Client: The target is a bacterial DUF3303 domain-containing protein.

Target sequence: MRFITTFKKTKECSFGSWLKLVDDLKPHMQKNGLKLIVATETEDGTRIYDIAEAETMEGITAFMSDPEVIRMRQEAGVDTDSQEVVSAVSEYHIFQN

Starting nanobody, numbered sequentially along the chain: QLQLVESGGGLVQAGGSMRLSCAASGTIGKLILGWHRQAPGKQRELVARIFMVLTEYDDSVKGRFTISRDNTKNTVYLQMNSLKVEDTAVYYCAAMRVYEEGGVIETITYWGQGTQVTVSS

Predicted starting complex, target first:
Amino acid sequence: MRFITTFKKTKECSFGSWLKLVDDLKPHMQKNGLKLIVATETEDGTRIYDIAEAETMEGITAFMSDPEVIRMRQEAGVDTDSQEVVSAVSEYHIFQN
Amino acid sequence: QLQLVESGGGLVQAGGSMRLSCAASGTIGKLILGWHRQAPGKQRELVARIFMVLTEYDDSVKGRFTISRDNTKNTVYLQMNSLKVEDTAVYYCAAMRVYEEGGVIETITYWGQGTQVTVSS
Repeated sequence: MRFITTFKKTKECSFGSWLKLVDDLKPHMQKNGLKLIVATETEDGTRIYDIAEAETMEGITAFMSDPEVIRMRQEAGVDTDSQEVVSAVSEYHIFQN
Repeated sequence: QLQLVESGGGLVQAGGSMRLSCAASGTIGKLILGWHRQAPGKQRELVARIFMVLTEYDDSVKGRFTISRDNTKNTVYLQMNSLKVEDTAVYYCAAMRVYEEGGVIETITYWGQGTQVTVSS
């Protein structure tokens, strides 16, 4: 399943720092059947939007509820309570320009 | 202990519509919620699931059934349209809590008592 998500973060958590967090979370995402496709940050630096894929609903909920994942995200400056699924999606495309 | 109570079942003509409701005794917002059904002589089978805005449907009900929820009422719904005789079953509400422990995904499932849906030709 594929979907758009969003969440808040502190401005002190730069986009680069958030990308490093994603790298550190990779083992947790892989064991739960999750991957990120594309991410972007709002101009004020306080929100991320991303497209993610999950093999199962169970993997999504296991990842989001894992105390270690929650701790890692919160320490990096993510507001884990702000996490939303904006929409399920069917297709995406990345243009090469 | 989360308790689930189904309502809205009954007798309906083929091609008709029916809405099932499931009231939960507690907060449902982060649970995987679902409807299952069991026809006479068959195993209980998944009909539909919802987590946040994400939904999954059995192929036999796609386009005819819609799962939804209202977190403020702790209630999950199943709207059933274009009903067929083959949809006749006891329908069960389910709530699943999923968590990771020691590298293994663990689940706890809570079930309602069921509500009968009978579709007559």

Consultant: All structures and effects discussed here are computed predictions, plausible but unconfirmed by measurement.

Client: The first mutant combines L54->S in the binder's CDR2 with V98->Y in CDR3. What happens?

Consultant: It is expected to reduce affinity greatly. Binder L54 originally rests against target F3, V85 and A88, and binder V98 against target E58. Serine may leave that hydrophobic patch uncovered, or tyrosine may crowd its site, but the mutant cannot be placed reliably on the target.

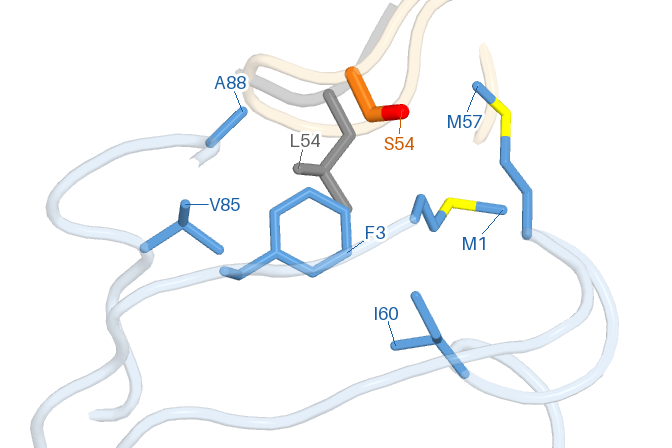
L54->S is shown near target F3, V85 and A88, with the old side chain gray, the new one orange and target residues blue. The close-ups each come from a single predicted structure, whose polar contacts are dashed; some don't hold up in repeat predictions, and the text doesn't count them.

Client: What about M52->Q in CDR2 with E106->K in CDR3?

Consultant: Predicted affinity stays about level. Binder Q52 keeps methionine's contact with target V85 and adds a hydrogen bond to its backbone. Binder position 106 has no lasting contact with either charge. The parent sequence stays.

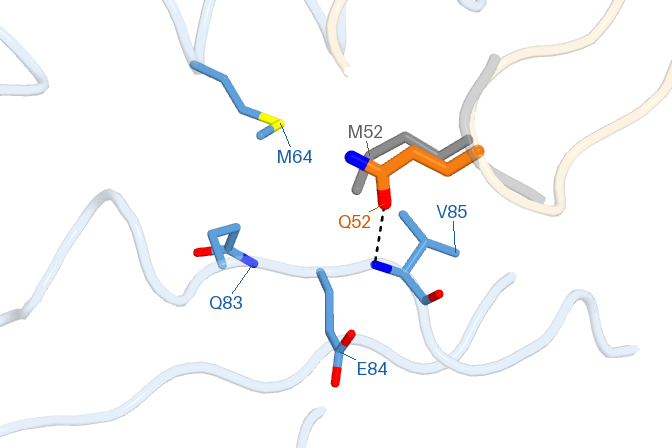
M52->Q is shown beside target Q83, E84 and V85.

Client: And K30->H in CDR1 with F51->Y in CDR2?

Consultant: The modelled interaction gets weaker. Tyrosine meets target M57, I60 and T61 just as phenylalanine does. Binder K30 grazes target T61 and D81, whereas histidine reaches only T61, so losing a positive charge near the aspartate may matter.

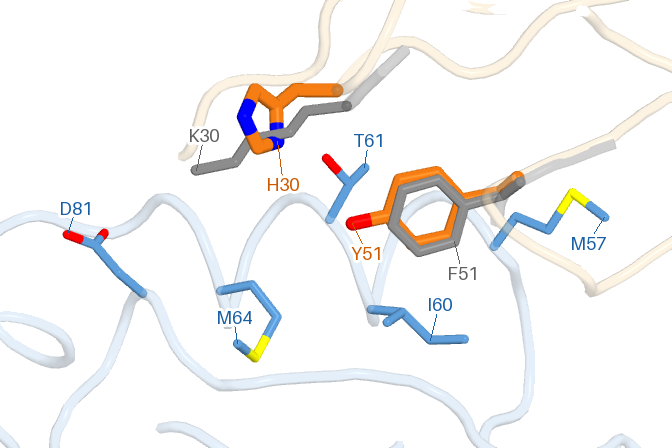
F51->Y and K30->H appear with target M57, I60, T61 and D81.

Client: What does F51->Y do alone?

Consultant: It leaves expected affinity essentially unchanged. The ring still covers target M57, I60 and T61, so its hydroxyl seems tolerated, which points to K30->H as the cause of the previous loss. The parent sequence keeps F51.

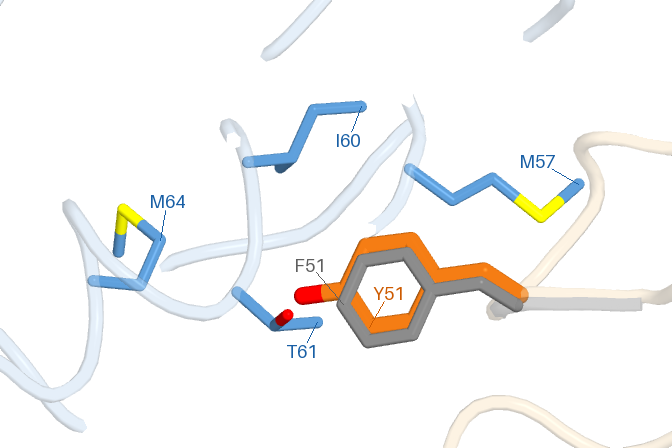
F51->Y is drawn with target M57, I60, T61 and M64.

Client: How does I32->N in CDR1 fare with F51->W?

Consultant: A large drop in affinity is predicted, with no dependable bound arrangement. In the parent sequence, I32 lies against target M57, E58 and T61, sharing that helix with binder F51. Polar asparagine or bulky tryptophan could each disrupt this largely hydrophobic fit.

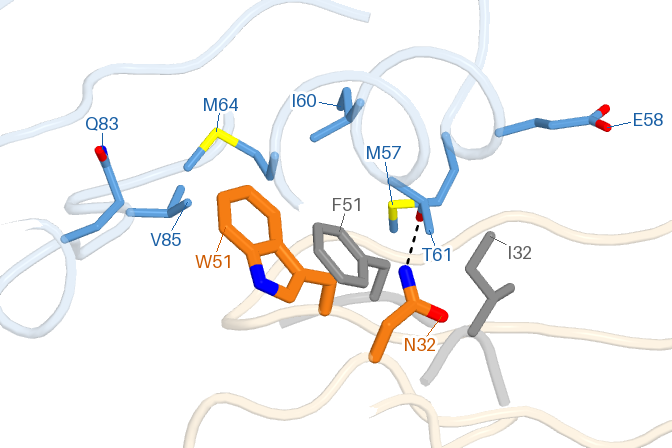
F51->W and I32->N appear with target M57, E58, I60 and T61.

Client: What comes of L54->M with V98->I?

Consultant: The pair is expected to reduce affinity. Methionine keeps target F3 but trades V85 and A88 for M1 and I60. Isoleucine keeps target E58 and adds T61 and A62. Leaving the target strand at V85 and A88 may be the cost, though neither change is isolated.

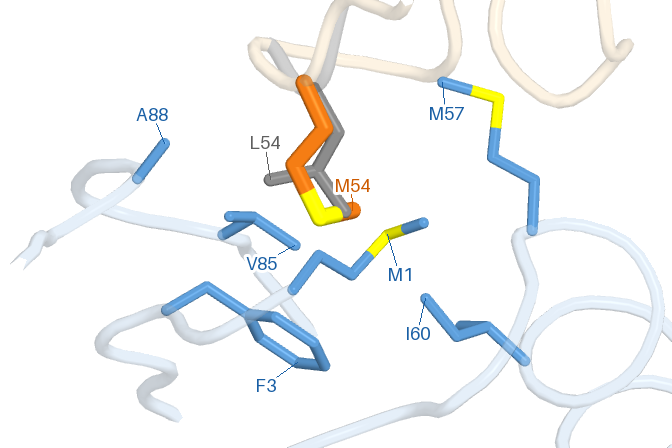
L54->M is shown among target M1, F3, I60, V85 and A88.

Client: And I105->R in CDR3?

Consultant: This change is expected to enhance affinity. Isoleucine only brushes target N32 and A62, while arginine hydrogen-bonds to N32. A long side chain with a polar tip apparently suits that helical site. This mutant becomes the parent sequence.

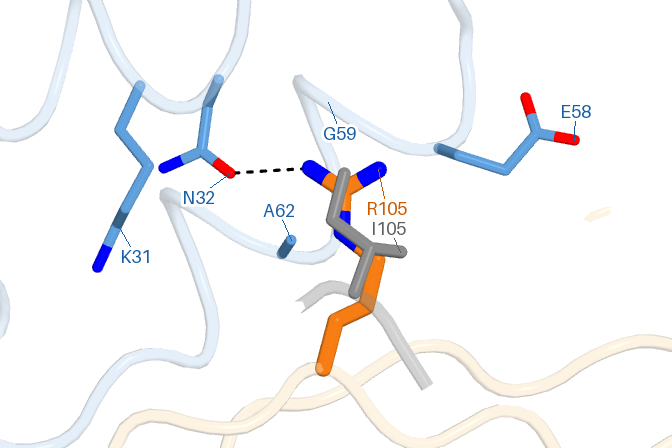
I105->R is drawn with target N32, E58 and A62.

Client: What about I32->L in CDR1 with I50->L in CDR2?

Consultant: The modelled interaction gets much weaker. Binder L32 keeps target M57 and E58 but loses T61, while binder position 50 still only skims M57. Binder R49 and F51 both lose target M57, and F51 picks up target M64. Altered branching seems enough to rearrange the neighbours, although either change could be responsible.

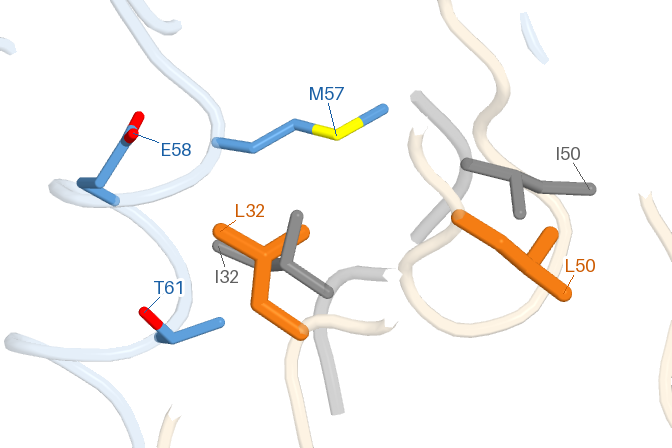
I32->L and I50->L appear with target M57, E58 and T61.

Client: How about F51->W with V98->F?

Consultant: Expected affinity falls sharply. Tryptophan retains target M57, I60 and T61 and adds V85. Binder F98, like valine, touches target E58 and A62 and makes a backbone hydrogen bond to S65. These contacts do not explain the loss; strain from the larger rings is one possibility.

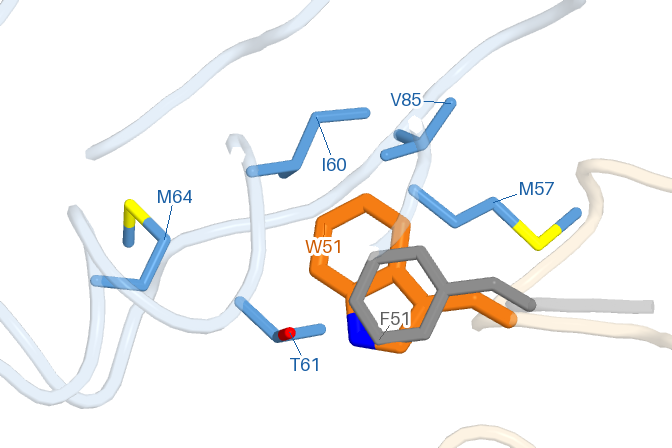
F51->W is shown with target M57, I60, T61 and V85.

Client: What happens with G29->R in CDR1 plus M52->Q?

Consultant: The modelled interaction gets stronger, and both changes enter the parent sequence. Where glycine has no stable contact, binder R29 hydrogen-bonds to the backbone of target D81 and Q83. Binder K30 gains a salt bridge to target D81, and binder Q52 again bonds to the target V85 backbone. Since M52->Q makes little difference alongside E106->K, arginine may drive the gain, but it is never tested alone.

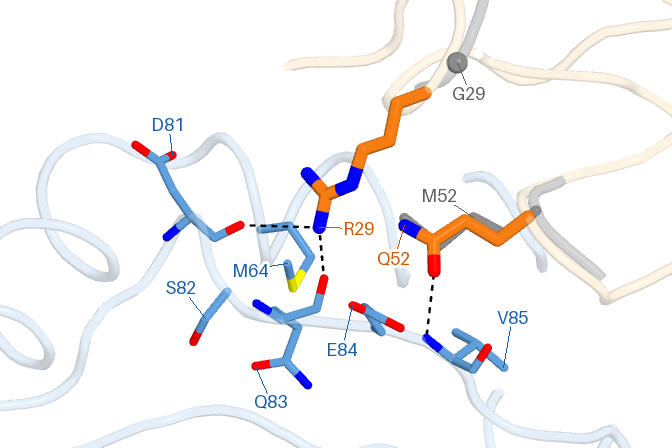
M52->Q and G29->R appear with target D81, Q83, E84 and V85.

Client: And V53->A in CDR2 with E100->T in CDR3?

Consultant: Together they are expected to enhance affinity, and both are carried forward. Alanine keeps target V85 and S87 and adds V86, perhaps letting the loop settle closer. Threonine gives up a salt bridge to target K31, but removes a negative charge beside D66, touches that residue and hydrogen-bonds to the A62 backbone. Binder Q52 and L54 also reach target E84 and M1, respectively, and binder V98 gains a backbone hydrogen bond to target T61. The credit cannot be divided.

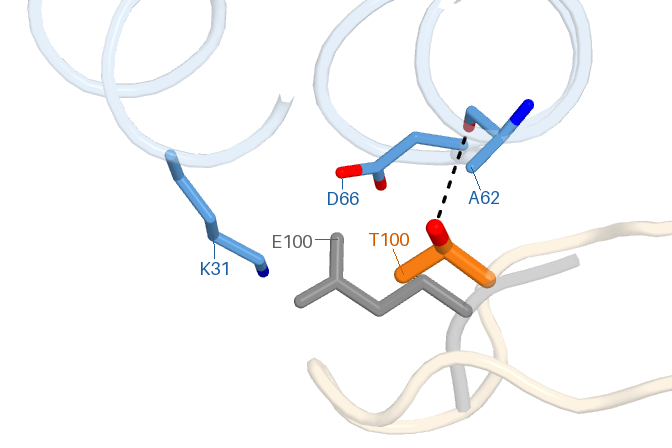
E100->T is drawn with target K31, A62 and D66.

Client: What does Q52->W do with T100->I?

Consultant: This mutant is expected to reduce affinity greatly. Tryptophan touches target Q83 and V85, and isoleucine touches A62, D66 and P67, but the hydrogen bonds to the V85 and A62 backbones disappear. Binder A53 also loses target V85, V86 and S87, suggesting that the added bulk pushes CDR2 off the strand.

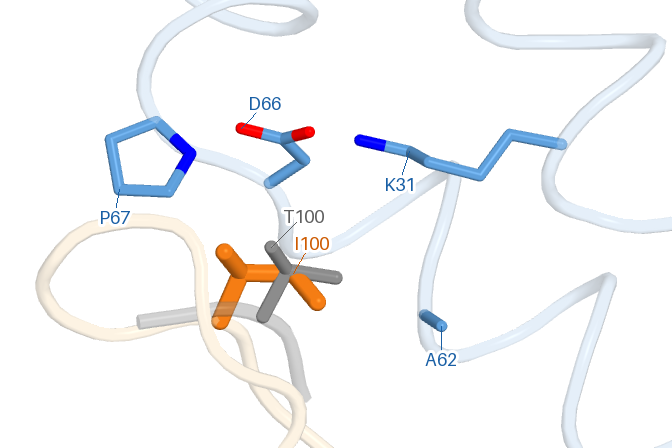
T100->I is shown near target A62, D66 and P67.

Client: And Q52->K by itself?

Consultant: Predicted binding weakens. Lysine still touches target V85, but loses the bond to its backbone and the contact with E84. Binder R29 and K30 also lose their bonds around target D81 and Q83. Another positive charge may disturb those basic residues, despite the acidic target surface.

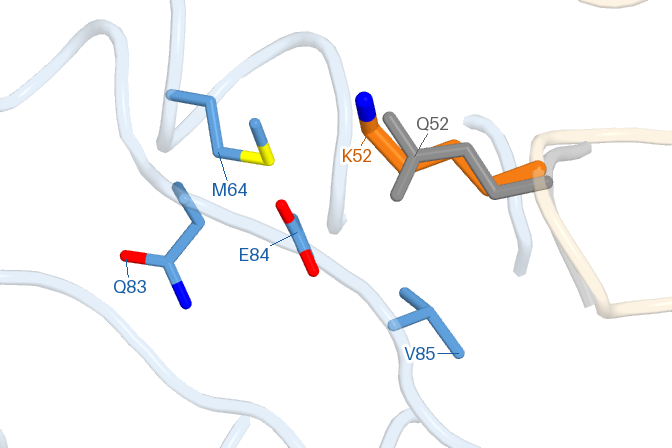
Q52->K appears beside target Q83, E84 and V85.

Client: What if F51->V accompanies Q52->K?

Consultant: The modelled interaction is far weaker than the parent sequence's. The losses seen with lysine recur, and valine keeps only target M57, giving up I60 and T61. As Q52->K alone costs less, removing the ring probably adds to the damage.

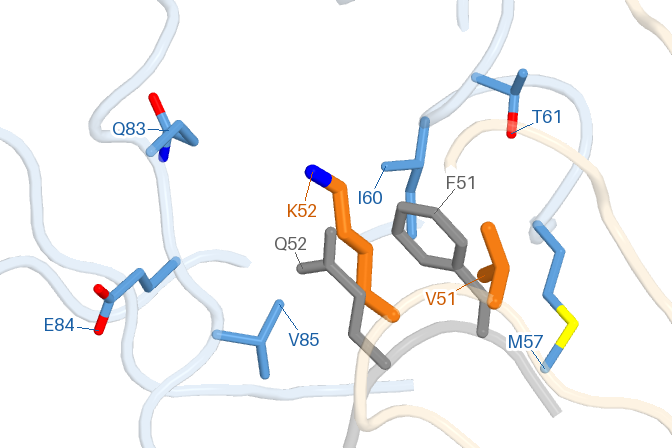
F51->V and Q52->K are shown with target M57, I60, T61 and V85.

Client: How does T100->M fare?

Consultant: No real shift in affinity is expected. Methionine stays against target D66 but loses the hydrogen bond to A62, while binder V98 swaps its bond to target T61 for contact with A62. Those bonds therefore seem dispensable. The parent sequence retains T100.

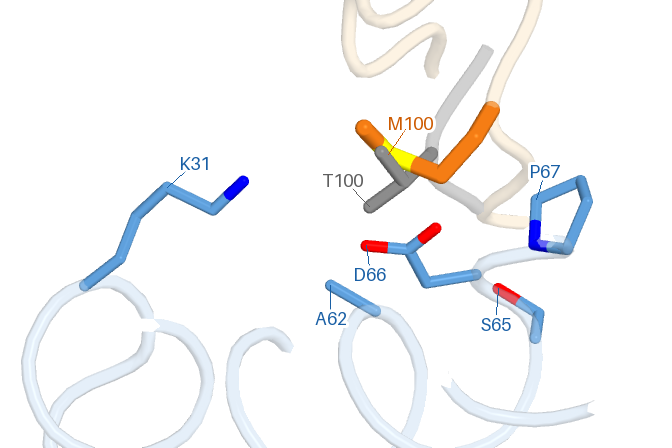
T100->M is drawn with target A62, S65 and D66.

Client: What about T55->V in CDR2?

Consultant: The modelled interaction holds about steady, and the change is not kept. Either side chain only grazes target M57, so the hydroxyl appears unimportant. Binder Q52 fits less closely against target V85, without evident cost.

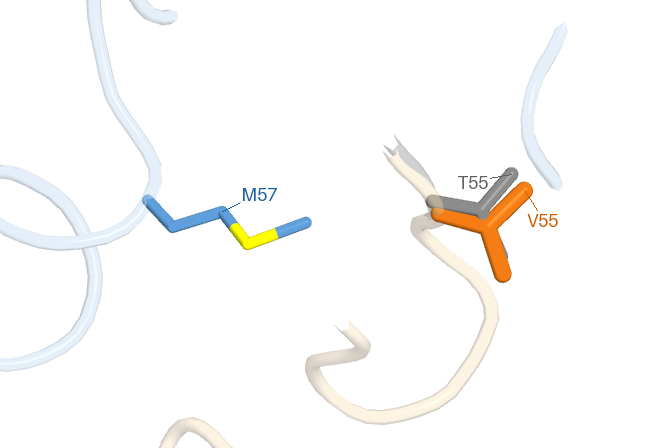
T55->V is shown beside target M57.

Client: And F51->N?

Consultant: It is expected to reduce affinity severely. Asparagine keeps target M57 but loses I60 and T61, and binder R29 and K30 lose their bonds around target D81 and Q83. New contacts from binder V98 to target T61 and A62 do not compensate. As with valine, a small side chain seems unable to span the helix surface.

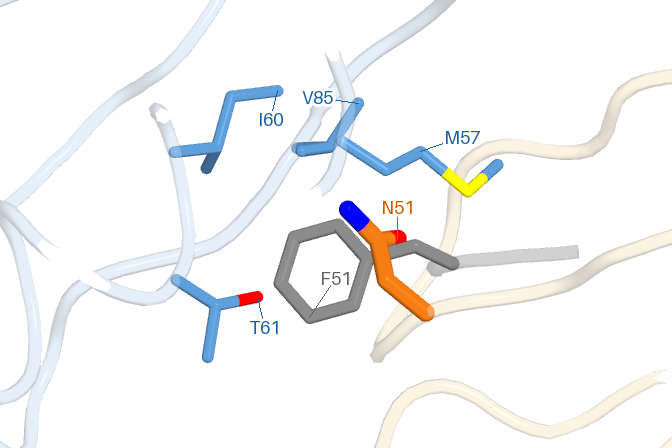
F51->N appears with target M57, I60, T61 and V85.

Client: What happens with I50->Y in CDR2 and R105->L in CDR3?

Consultant: Predicted binding becomes much weaker. Arginine hydrogen-bonds to target N32 and lies along E58 and A62, whereas leucine merely brushes A62. Tyrosine, like isoleucine, hardly reaches target M57, yet binder Q52 and A53 lose target E84 and V86, respectively. Both the missing arginine and a distorted CDR2 could contribute.

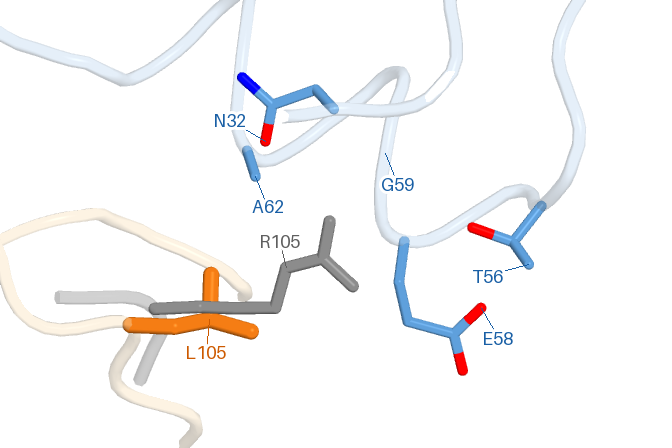
R105->L is drawn with target N32, E58 and A62.

Client: Which design comes out best overall?

Consultant: The one carrying G29->R, M52->Q, V53->A, E100->T and I105->R, whose modelled interaction is far stronger than the starting nanobody's.

Its sequence is: QLQLVESGGGLVQAGGSMRLSCAASGTIRKLILGWHRQAPGKQRELVARIFQALTEYDDSVKGRFTISRDNTKNTVYLQMNSLKVEDTAVYYCAAMRVYTEGGVRETITYWGQGTQVTVSS

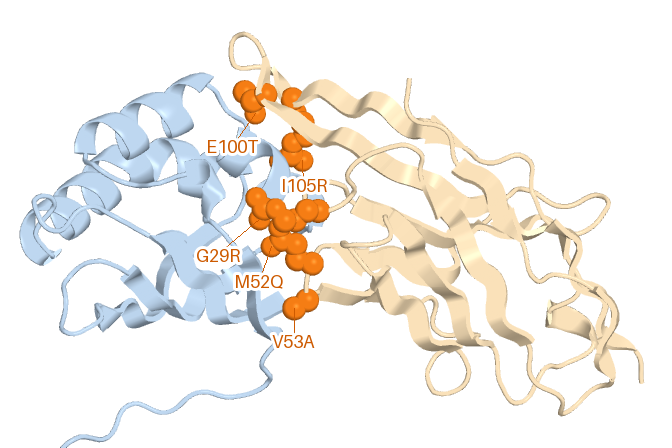
The final complex shows the target in pale blue and the binder in pale orange, with side chains that differ from the start as orange spheres.

Client: So what does this target want from a binder?

Consultant: The predictions favor a closely fitted hydrophobic centre. Binder I32 and a phenylalanine or tyrosine at 51 cover the target helix around M57 and T61, with binder R49 pairing with target E58. Binder L54 and a small A53 lie against the target strands at F3 and V85 to A88.

Around that centre, they favor polar side chains, often bonding to the target's backbone. Binder R29, K30 and Q52 engage the target stretch from D81 to V85, and binder R105 reaches target N32. An uncharged threonine or methionine at binder position 100 appears to suit target D66.

They argue against small residues at binder position 51, lysine at 52 and probably histidine at 30. Tryptophan at 51 or 52, aromatics at 98, and replacements at 32, 50 or 54 also look risky, although that evidence comes only from paired changes.